Mutational analysis of a minibinder against phosphinothricin N-acetyltransferase

The starting design is a 68-residue minibinder that lays its second and third helices against a helix and neighbouring segments of its target, phosphinothricin N-acetyltransferase. All structures and outcomes described here are computational predictions, and none has been confirmed by experiment.

Target sequence: MHRVTGRTPTIRSATVDDAAGCAAVYAPYVRDTAVTFEVDPPSAKVVAGRIAASLAAHAWLVLEDAGRVTGFAYGCPHRERPAYRWACDVSVYLEPGRRRTGAGRALYEALLPRLAERGLRTAVAGITLPNDASIGLHRALGFEPVGTYRAIGYKLGAWHDVAWLQRPLGTAGSDPPAEPT

Starting binder sequence: SKEEFFKLIKEKLEEYKKQGDLNKFYGAVYYSFELRRGQKTADKFAELFADALETGDWEKFLEAVKKL

Predicted starting complex, target first:
């Protein structure tokens, strides 16, 4: 931690006021890549609603540099049926200049313990292929491959494969598990 | 069913209003819409909820949510 450098980025919990910055980071991925299967970039107002939803029972963190949001990571529910309520999906997005700086790892290292503290037991990530950098990041953080859906999404004139990876959150807890908070 | 889901939303709104924890209500219902009906529907719910917070008109909120 460098407390004296004015250019050292920090990681903190988001508020809804970070929505414009998060929307700005996210929009190029939505328009120009298949990293996300969303096709229309959401507005800041829409992203604010997503931040609020995640903060209610998960977590949303931002990477901030000199007052500007330059990346974010968050958790959300994996699937609707109640047996899934201890599983969460996780995602990370960085502006291009941050992708090879260790920022994604730092965001996940901060995010995953917070999800564990809420009682979540499993983090799941879907990664559109090819994406060796993201696969490497997730594996370095203890995610293990589950499988690959082939030709599962159509975007930007092509079919895309999605690799799925998972890892445990925290140590094995009680059985039956306590409800997440 | 759609009708059963709406009934649950009504019941949960009243429960969380009494507890003072509208954030938990919001998050639970947002993701129920997202996972069942897709992200566009969830984002419409988010707008309706924000409007209800500003106006205090929860009857209008419920009527609009019923139509999602």

On binder helix 2, Tyr26, Tyr30 and Tyr31 cover a stretch of the target helix rich in small residues (Gly49, Ala52, Ala53 and Ser54), while Leu35 and Arg36 reach the target loop around Glu80. From binder helix 3, Gln39 and Asp43 engage target Arg50. Each round applies one or more mutations to the best design so far and is judged against it.

1. The mutation p.Thr41Ala leaves predicted binding about the same. Neither threonine nor alanine at this helix 3 position keeps up any contact with the target. The hydrogen bond from binder Gln39 to target Arg50 disappears without evident cost, which suggests that it contributes little. The starting design is retained.

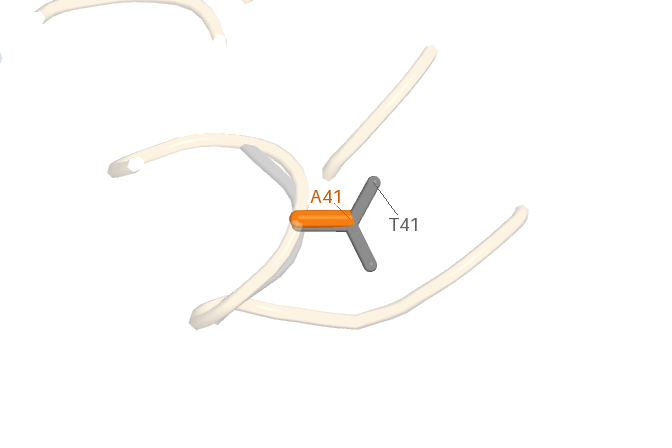
The site of p.Thr41Ala, with the old side chain in gray and the new in orange; target residues, blue in these close-ups, are too distant to appear here. Each close-up shows one of several predicted models, with close polar atoms joined by dashes; the text follows the consensus of the predictions, so the two can differ.

2. With p.Arg36Lys, predicted affinity is essentially unchanged. The binder's arginine forms a salt bridge with target Glu80, whereas the shorter lysine rests against that residue without forming one. This ion pair therefore seems dispensable, as surface salt bridges competing with water often are. The mutation is not adopted.

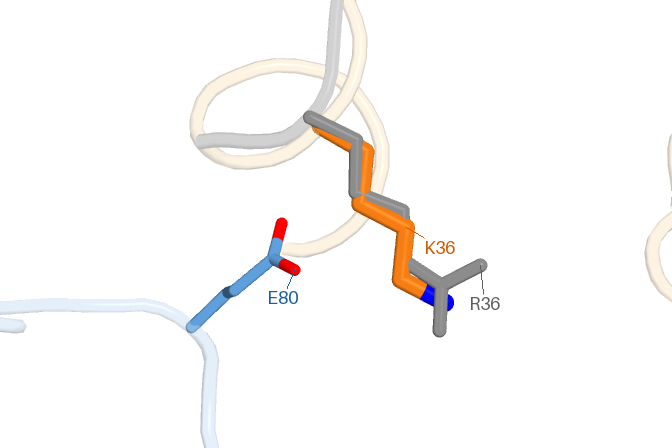
The binder mutation p.Arg36Lys beside target Glu80.

3. Introducing p.Glu47Asp makes no appreciable difference to predicted binding. Binder Glu47, on helix 3, only grazes target Lys45, while aspartate forms a salt bridge with it. An added charge pair thus need not improve a design, perhaps because both partners must shed water to meet. Glutamate stays.

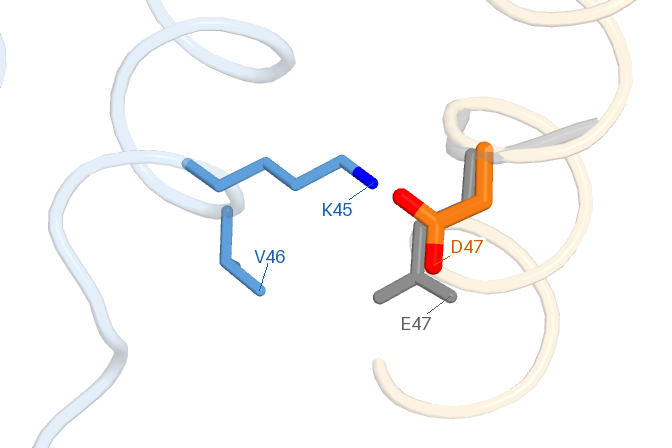
The binder mutation p.Glu47Asp with target Lys45 and Val46.

4. The combination of p.Asn23Leu, p.Leu35Val and p.Arg36Tyr decreases predicted affinity. Binder Leu23 gains packing against target Ala52 and Ala56, but the shorter Val35 no longer reaches target Arg79, and Tyr36 cannot form the salt bridge with target Glu80. Binder Tyr31 also loses its packing against target Ser54, and binder Gln39 its hydrogen bond. Since the salt bridge and hydrogen bond appear dispensable in earlier rounds, lost packing is a plausible cause. All three mutations are discarded.

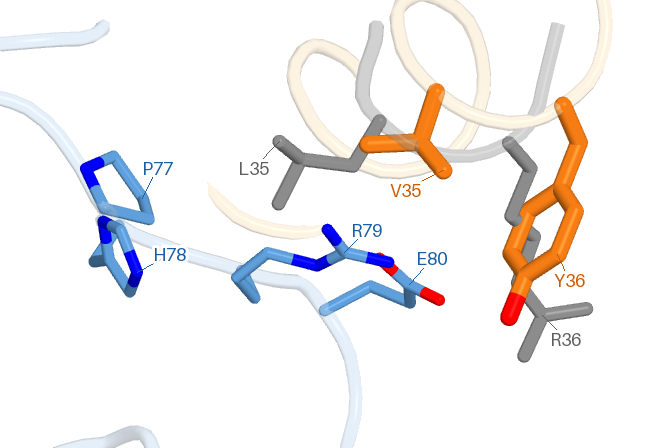
The mutations p.Leu35Val and p.Arg36Tyr near target Pro77, His78, Arg79 and Glu80.

5. When p.Tyr30Arg accompanies p.Arg36Lys, predicted binding is much weaker. The binder can no longer be placed reliably on the target. Because p.Arg36Lys alone is neutral in round 2, suspicion falls on the loss of binder Tyr30. Its ring lies against target Ala53, a small nonpolar surface probably ill suited to a charged, flexible arginine. Neither mutation is kept.

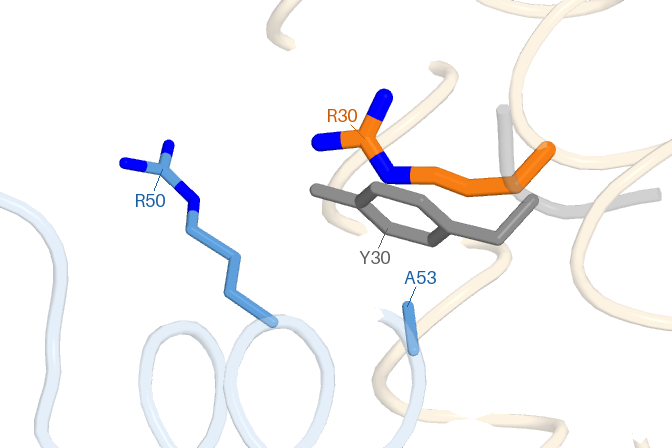
The binder mutation p.Tyr30Arg with target Arg50 and Ala53.

6. Together, p.Tyr26Leu, p.Asp43Glu and p.Glu47Phe sharply decrease predicted affinity. Beforehand, binder Tyr26 covers target Gly49, Ala52 and Ala53 and hydrogen-bonds to the Gly49 backbone, while binder Asp43 pairs with target Arg50. The variant has no dependable bound arrangement, so its contacts cannot show which change is responsible. The starting design stands.

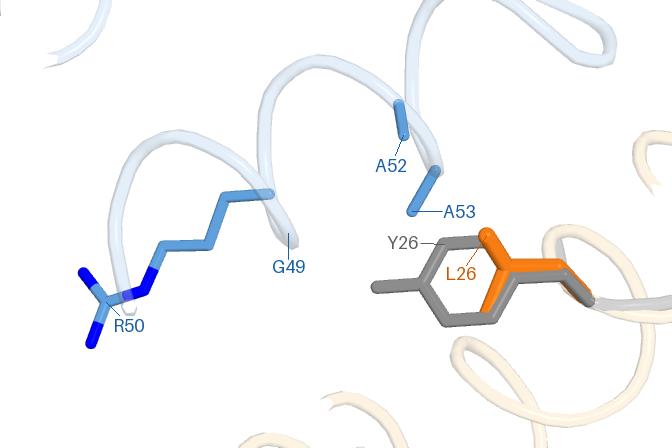
The mutation p.Tyr26Leu, overlaid on the earlier pose, with target Gly49, Arg50, Ala52 and Ala53.

7. Pairing p.Thr41Lys with p.Ala50Phe makes predicted binding stronger. Binder position 41 still has no lasting contact with the target. At binder position 50, however, phenylalanine reaches target Ala52, where alanine had no steady partner. Burial of additional nonpolar surface by the ring is the likelier explanation, although neither mutation is tested alone. Both are carried forward.

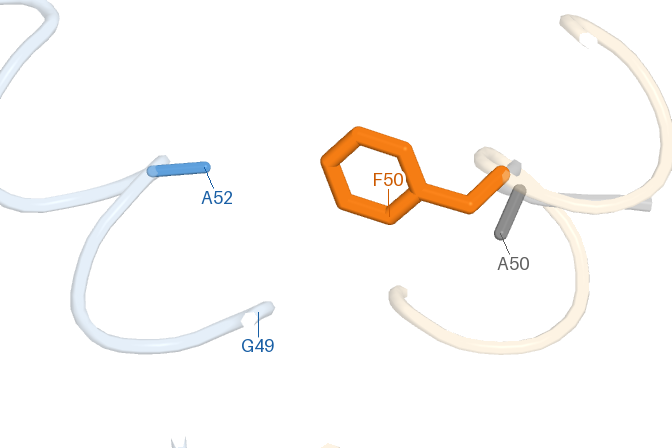
The binder mutation p.Ala50Phe with target Gly49 and Ala52.

8. After p.Tyr31Met, predicted affinity decreases greatly. Binder Tyr31 spans target Ala53, Ser54, Cys76 and Pro77 and hydrogen-bonds to the Ser54 backbone; with methionine, no credible placement emerges. In this pose, the site appears to depend on the ring's breadth, the hydrogen bond or both, and methionine is a poor substitute for either. The mutation is rejected.

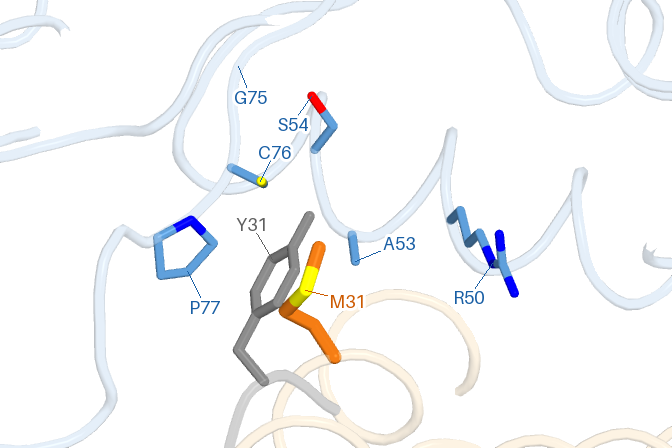
The binder mutation p.Tyr31Met among target residues including Ala53, Ser54, Cys76 and Pro77.

9. The mutation p.Tyr26Ala increases predicted affinity. Alanine gives up the tyrosine's packing and its hydrogen bond to target Gly49, and merely brushes target Ala52. The binder shifts, however, bringing its Asn23 against target Val16 and its Tyr30 onto target Gly49 and Arg50. Binder Lys24 loses hydrogen bonds to the backbone of target Ala56 and Thr181, but also escapes the like charge of target Arg118. Removing bulk probably lets the surfaces settle into a better overall fit. This becomes the best design so far.

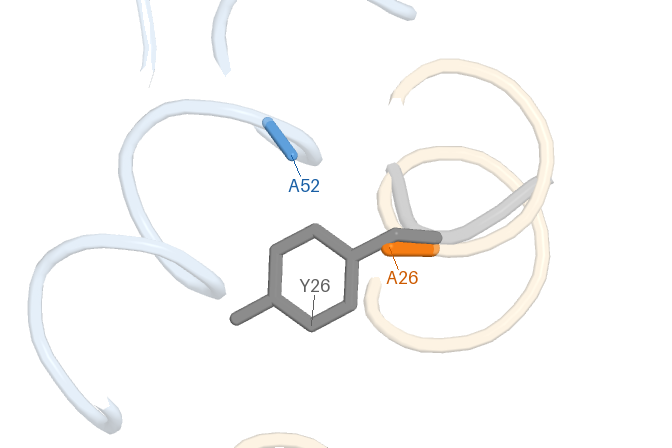
The mutation p.Tyr26Ala near target Ala52, with the old binder superimposed on the new pose.

10. With p.Ala28Val, p.Tyr31Asn and p.Glu34Leu, predicted binding is stronger. In the shifted pose, binder Tyr31 lies against target Ala57 and Pro77 without its earlier hydrogen bond; asparagine instead contacts target Ala53 and bonds to its backbone. The new pose and this polar contact may explain the contrast with methionine in round 8. Binder Leu34 meets target Pro77 as glutamate did, but offers the ring a more hydrophobic partner, while binder Val28, like alanine, only skims target Ala56. Their contributions cannot be separated, and all three are carried forward.

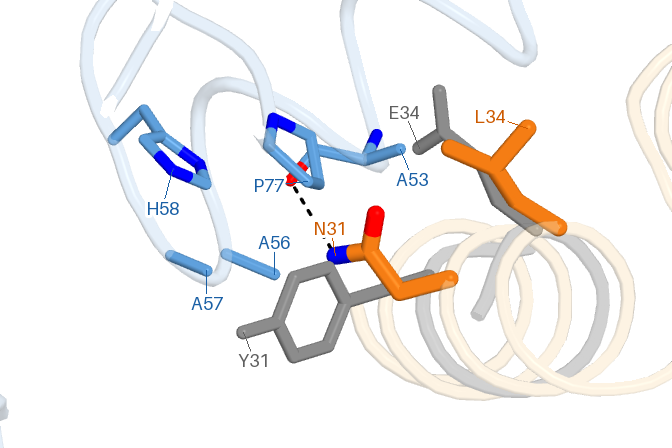
The mutations p.Tyr31Asn and p.Glu34Leu with target Ala53, Ala56, Ala57, His58 and Pro77.

11. Combining p.Ala26Leu, p.Gln39His and p.Asp43Ala makes predicted binding far weaker. Binder Leu26 adds packing against target Gly49 and Ala52, while His39 loses the glutamine's marginal contacts. Binder Ala43 still meets target Val46 but forfeits the salt bridge to target Arg50. Binder Glu47 also loses a hydrogen bond to target Ser43, and binder Phe50 parts from target Val16. The missing charge and renewed bulk at position 26 may both contribute. The set is dropped.

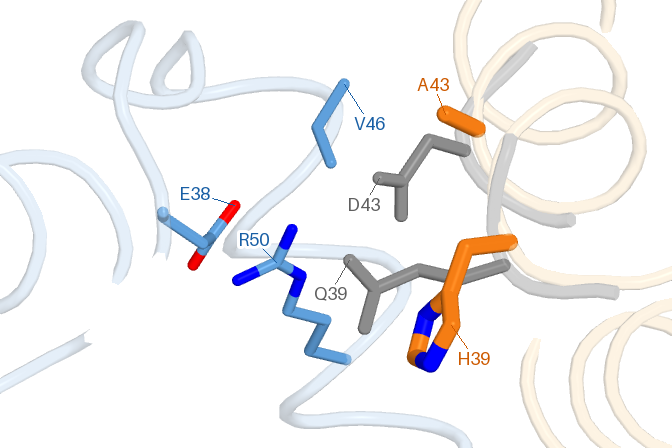
The mutations p.Asp43Ala and p.Gln39His with target Glu38, Val46 and Arg50.

12. The mutations p.Gly27Arg, p.Phe50Gln and p.Asp51Phe bring a large decrease in predicted affinity. No reliable complex is obtained, so only the previous contacts offer clues. Binder Gly27 sits near target Ala52, Ala53 and Ala56, where arginine may find no room. The other changes remove the binder ring lying against target Val16, Lys45 and Ala48, and the binder carboxylate paired with Lys45. None is retained.

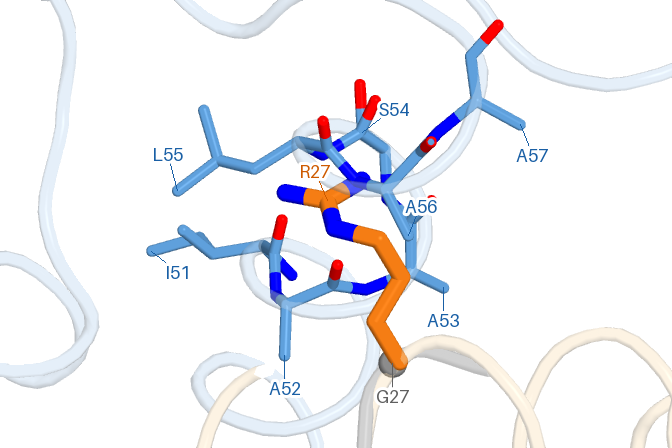
The mutation p.Gly27Arg, overlaid on the earlier pose, beside target residues Ile51 to Ala57.

13. On introducing p.Tyr30Gln, p.Asp43Phe and p.Ala46Asn, predicted binding becomes much weaker. The binder's position is now uncertain. It lacks both the ring that covered target Gly49, Arg50 and Ala53 and the acid that paired with Arg50, and it carries a larger polar group where its Ala46 approached the target helix. Any of these could be costly, and the round 10 design remains in place.

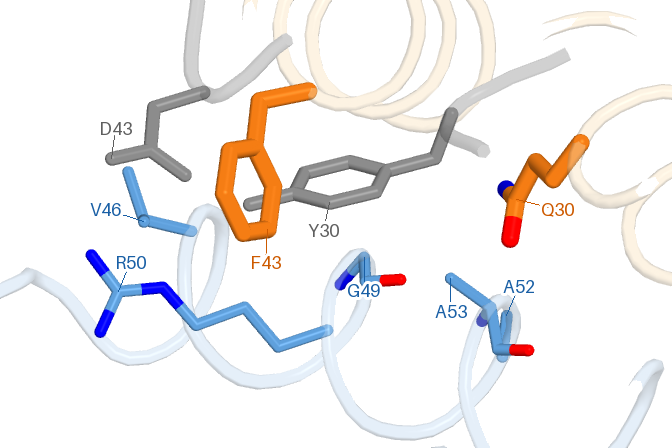
The mutations p.Tyr30Gln and p.Asp43Phe with target Val46, Gly49, Arg50, Ala52 and Ala53.

14. For p.Leu34Phe with p.Ala46Val, predicted affinity decreases. Binder Phe34 fails to keep the leucine's contact with target Pro77. Valine at binder position 46 presses more closely than alanine against the target's Val46 and Gly49, yet binder Tyr30 loses target Gly49 and binder Phe50 loses target Val16. The larger side chains may be wedging their neighbours away. Both mutations are set aside.

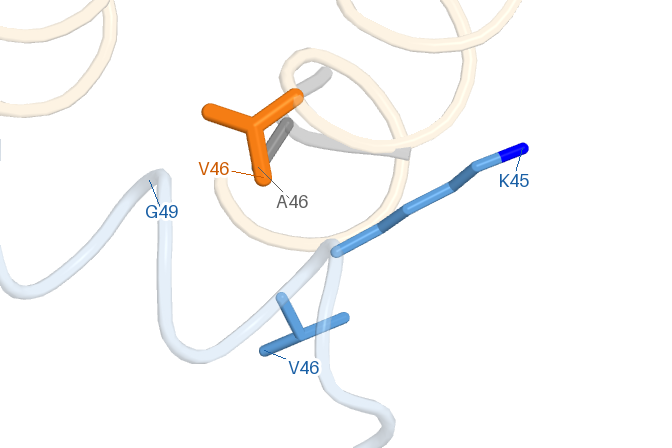
The binder mutation p.Ala46Val facing target Lys45, Val46 and Gly49.

15. Applied together, p.Tyr30Glu, p.Glu47Gln and p.Glu54Arg leave predicted binding far weaker. The variant cannot be positioned with confidence. Glutamate removes the aromatic surface of binder Tyr30, glutamine neutralises the residue bonded to target Ser43, and arginine reverses a charge paired with target Lys45. Lost packing and charge repulsion are both plausible causes, and the variant is not taken further.

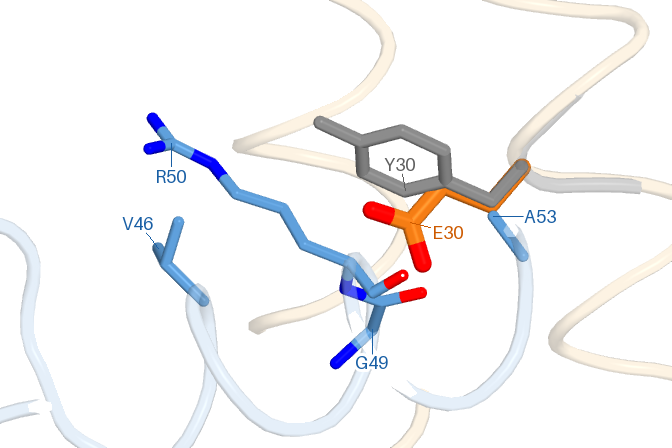
The mutation p.Tyr30Glu, overlaid on the earlier pose, with target Val46, Gly49, Arg50 and Ala53.

16. With p.Leu35Ala, predicted affinity holds roughly steady. Binder Leu35 rests against target Pro77 and Glu80, whereas alanine retains only a glancing contact with Glu80. The leucine's packing therefore seems to add little in this design, although the mutation offers no gain and is not adopted.

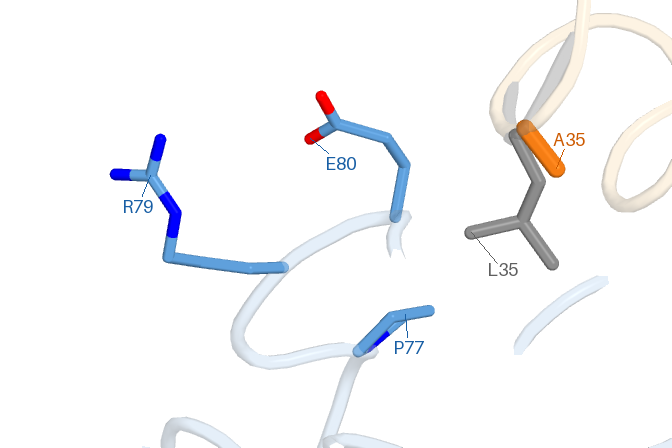
The binder mutation p.Leu35Ala near target Pro77, Arg79 and Glu80.

17. The pair p.Leu8Glu and p.Lys12Leu leaves predicted binding much as it was. Both positions lie on binder helix 1 and lack persistent target contacts before and after. Elsewhere, binder Lys24 comes to rest against target Ala56, without evident benefit. The best design so far is unchanged.

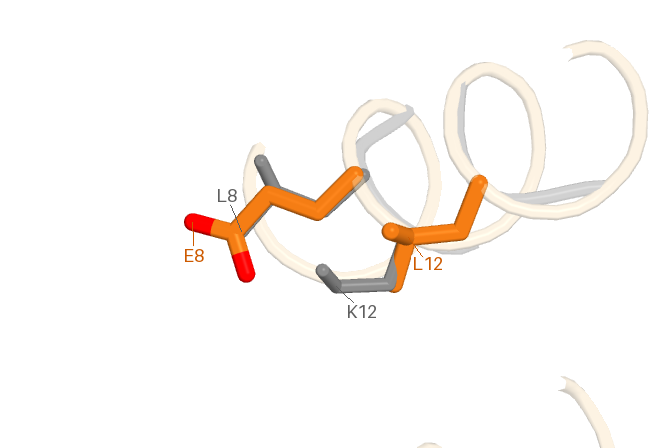
The mutations p.Leu8Glu and p.Lys12Leu, with no target residue near enough to draw.

18. Following p.Ile9Val, predicted affinity is about the same. Neither isoleucine nor the slightly smaller valine engages the target, consistent with binder helix 1 lying outside the interface. Isoleucine is kept.

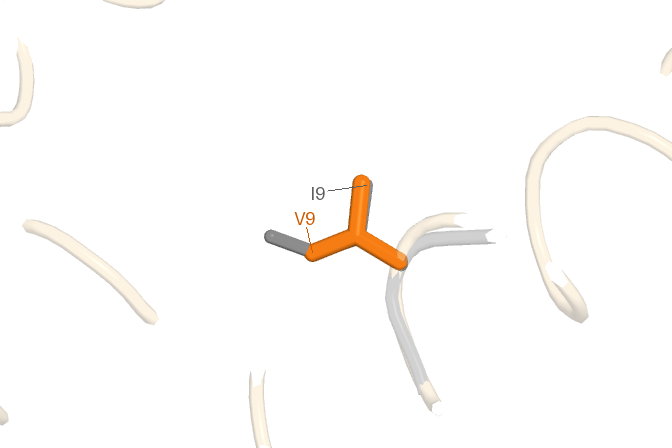
The mutation p.Ile9Val, with no target residue within drawing range.

The best design overall is that of round 10, carrying p.Tyr26Ala, p.Ala28Val, p.Tyr31Asn, p.Glu34Leu, p.Thr41Lys and p.Ala50Phe. Its predicted binding is far stronger than that of the starting design, and its interface is modelled with confidence.

Final binder sequence: SKEEFFKLIKEKLEEYKKQGDLNKFAGVVYNSFLLRRGQKKADKFAELFFDALETGDWEKFLEAVKKL

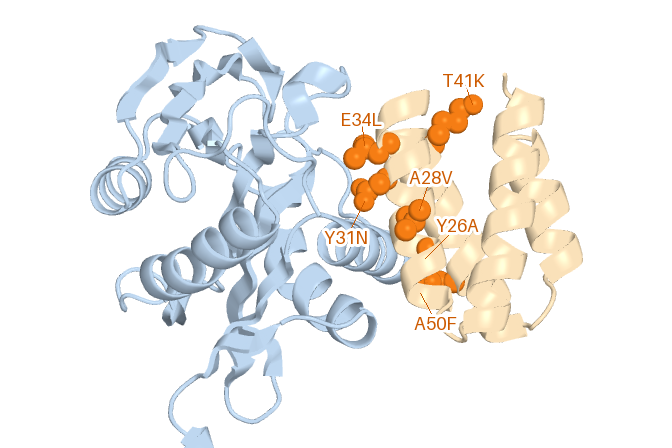
The whole final complex, with the target in pale blue, the binder in pale orange and side chains that differ from the start as orange spheres.

Against this target, the predictions favor a binder that fits closely over the small residues around target Gly49, Ala52 and Ala53. Alanine is preferred to tyrosine at binder position 26, and small residues also appear suitable at 27 and 46. Larger binder side chains supply the surrounding packing: Tyr30 over target Gly49, Arg50 and Ala53, Phe50 against target Val16, Lys45 and Ala48, and Leu34 against target Pro77. Binder position 31 seems to suit a side chain able to hydrogen-bond to the target backbone, tyrosine in the original pose and asparagine in the shifted one.

Along helix 3, the favored binder is acidic, with Asp43 meeting target Arg50, Glu47 bonding to target Ser43, and Asp51 and Glu54 pairing with target Lys45. Every variant replacing binder Tyr30 or Asp43 has much weaker predicted binding, although each also carries other mutations. With the same caveat, the predictions argue against adding bulk at binder positions 26, 27, 34 and 46 of the final design, or removing the acids that face target Lys45. They give little reason to alter helix 1, and favor a new contact chiefly when it leaves the surrounding fit intact.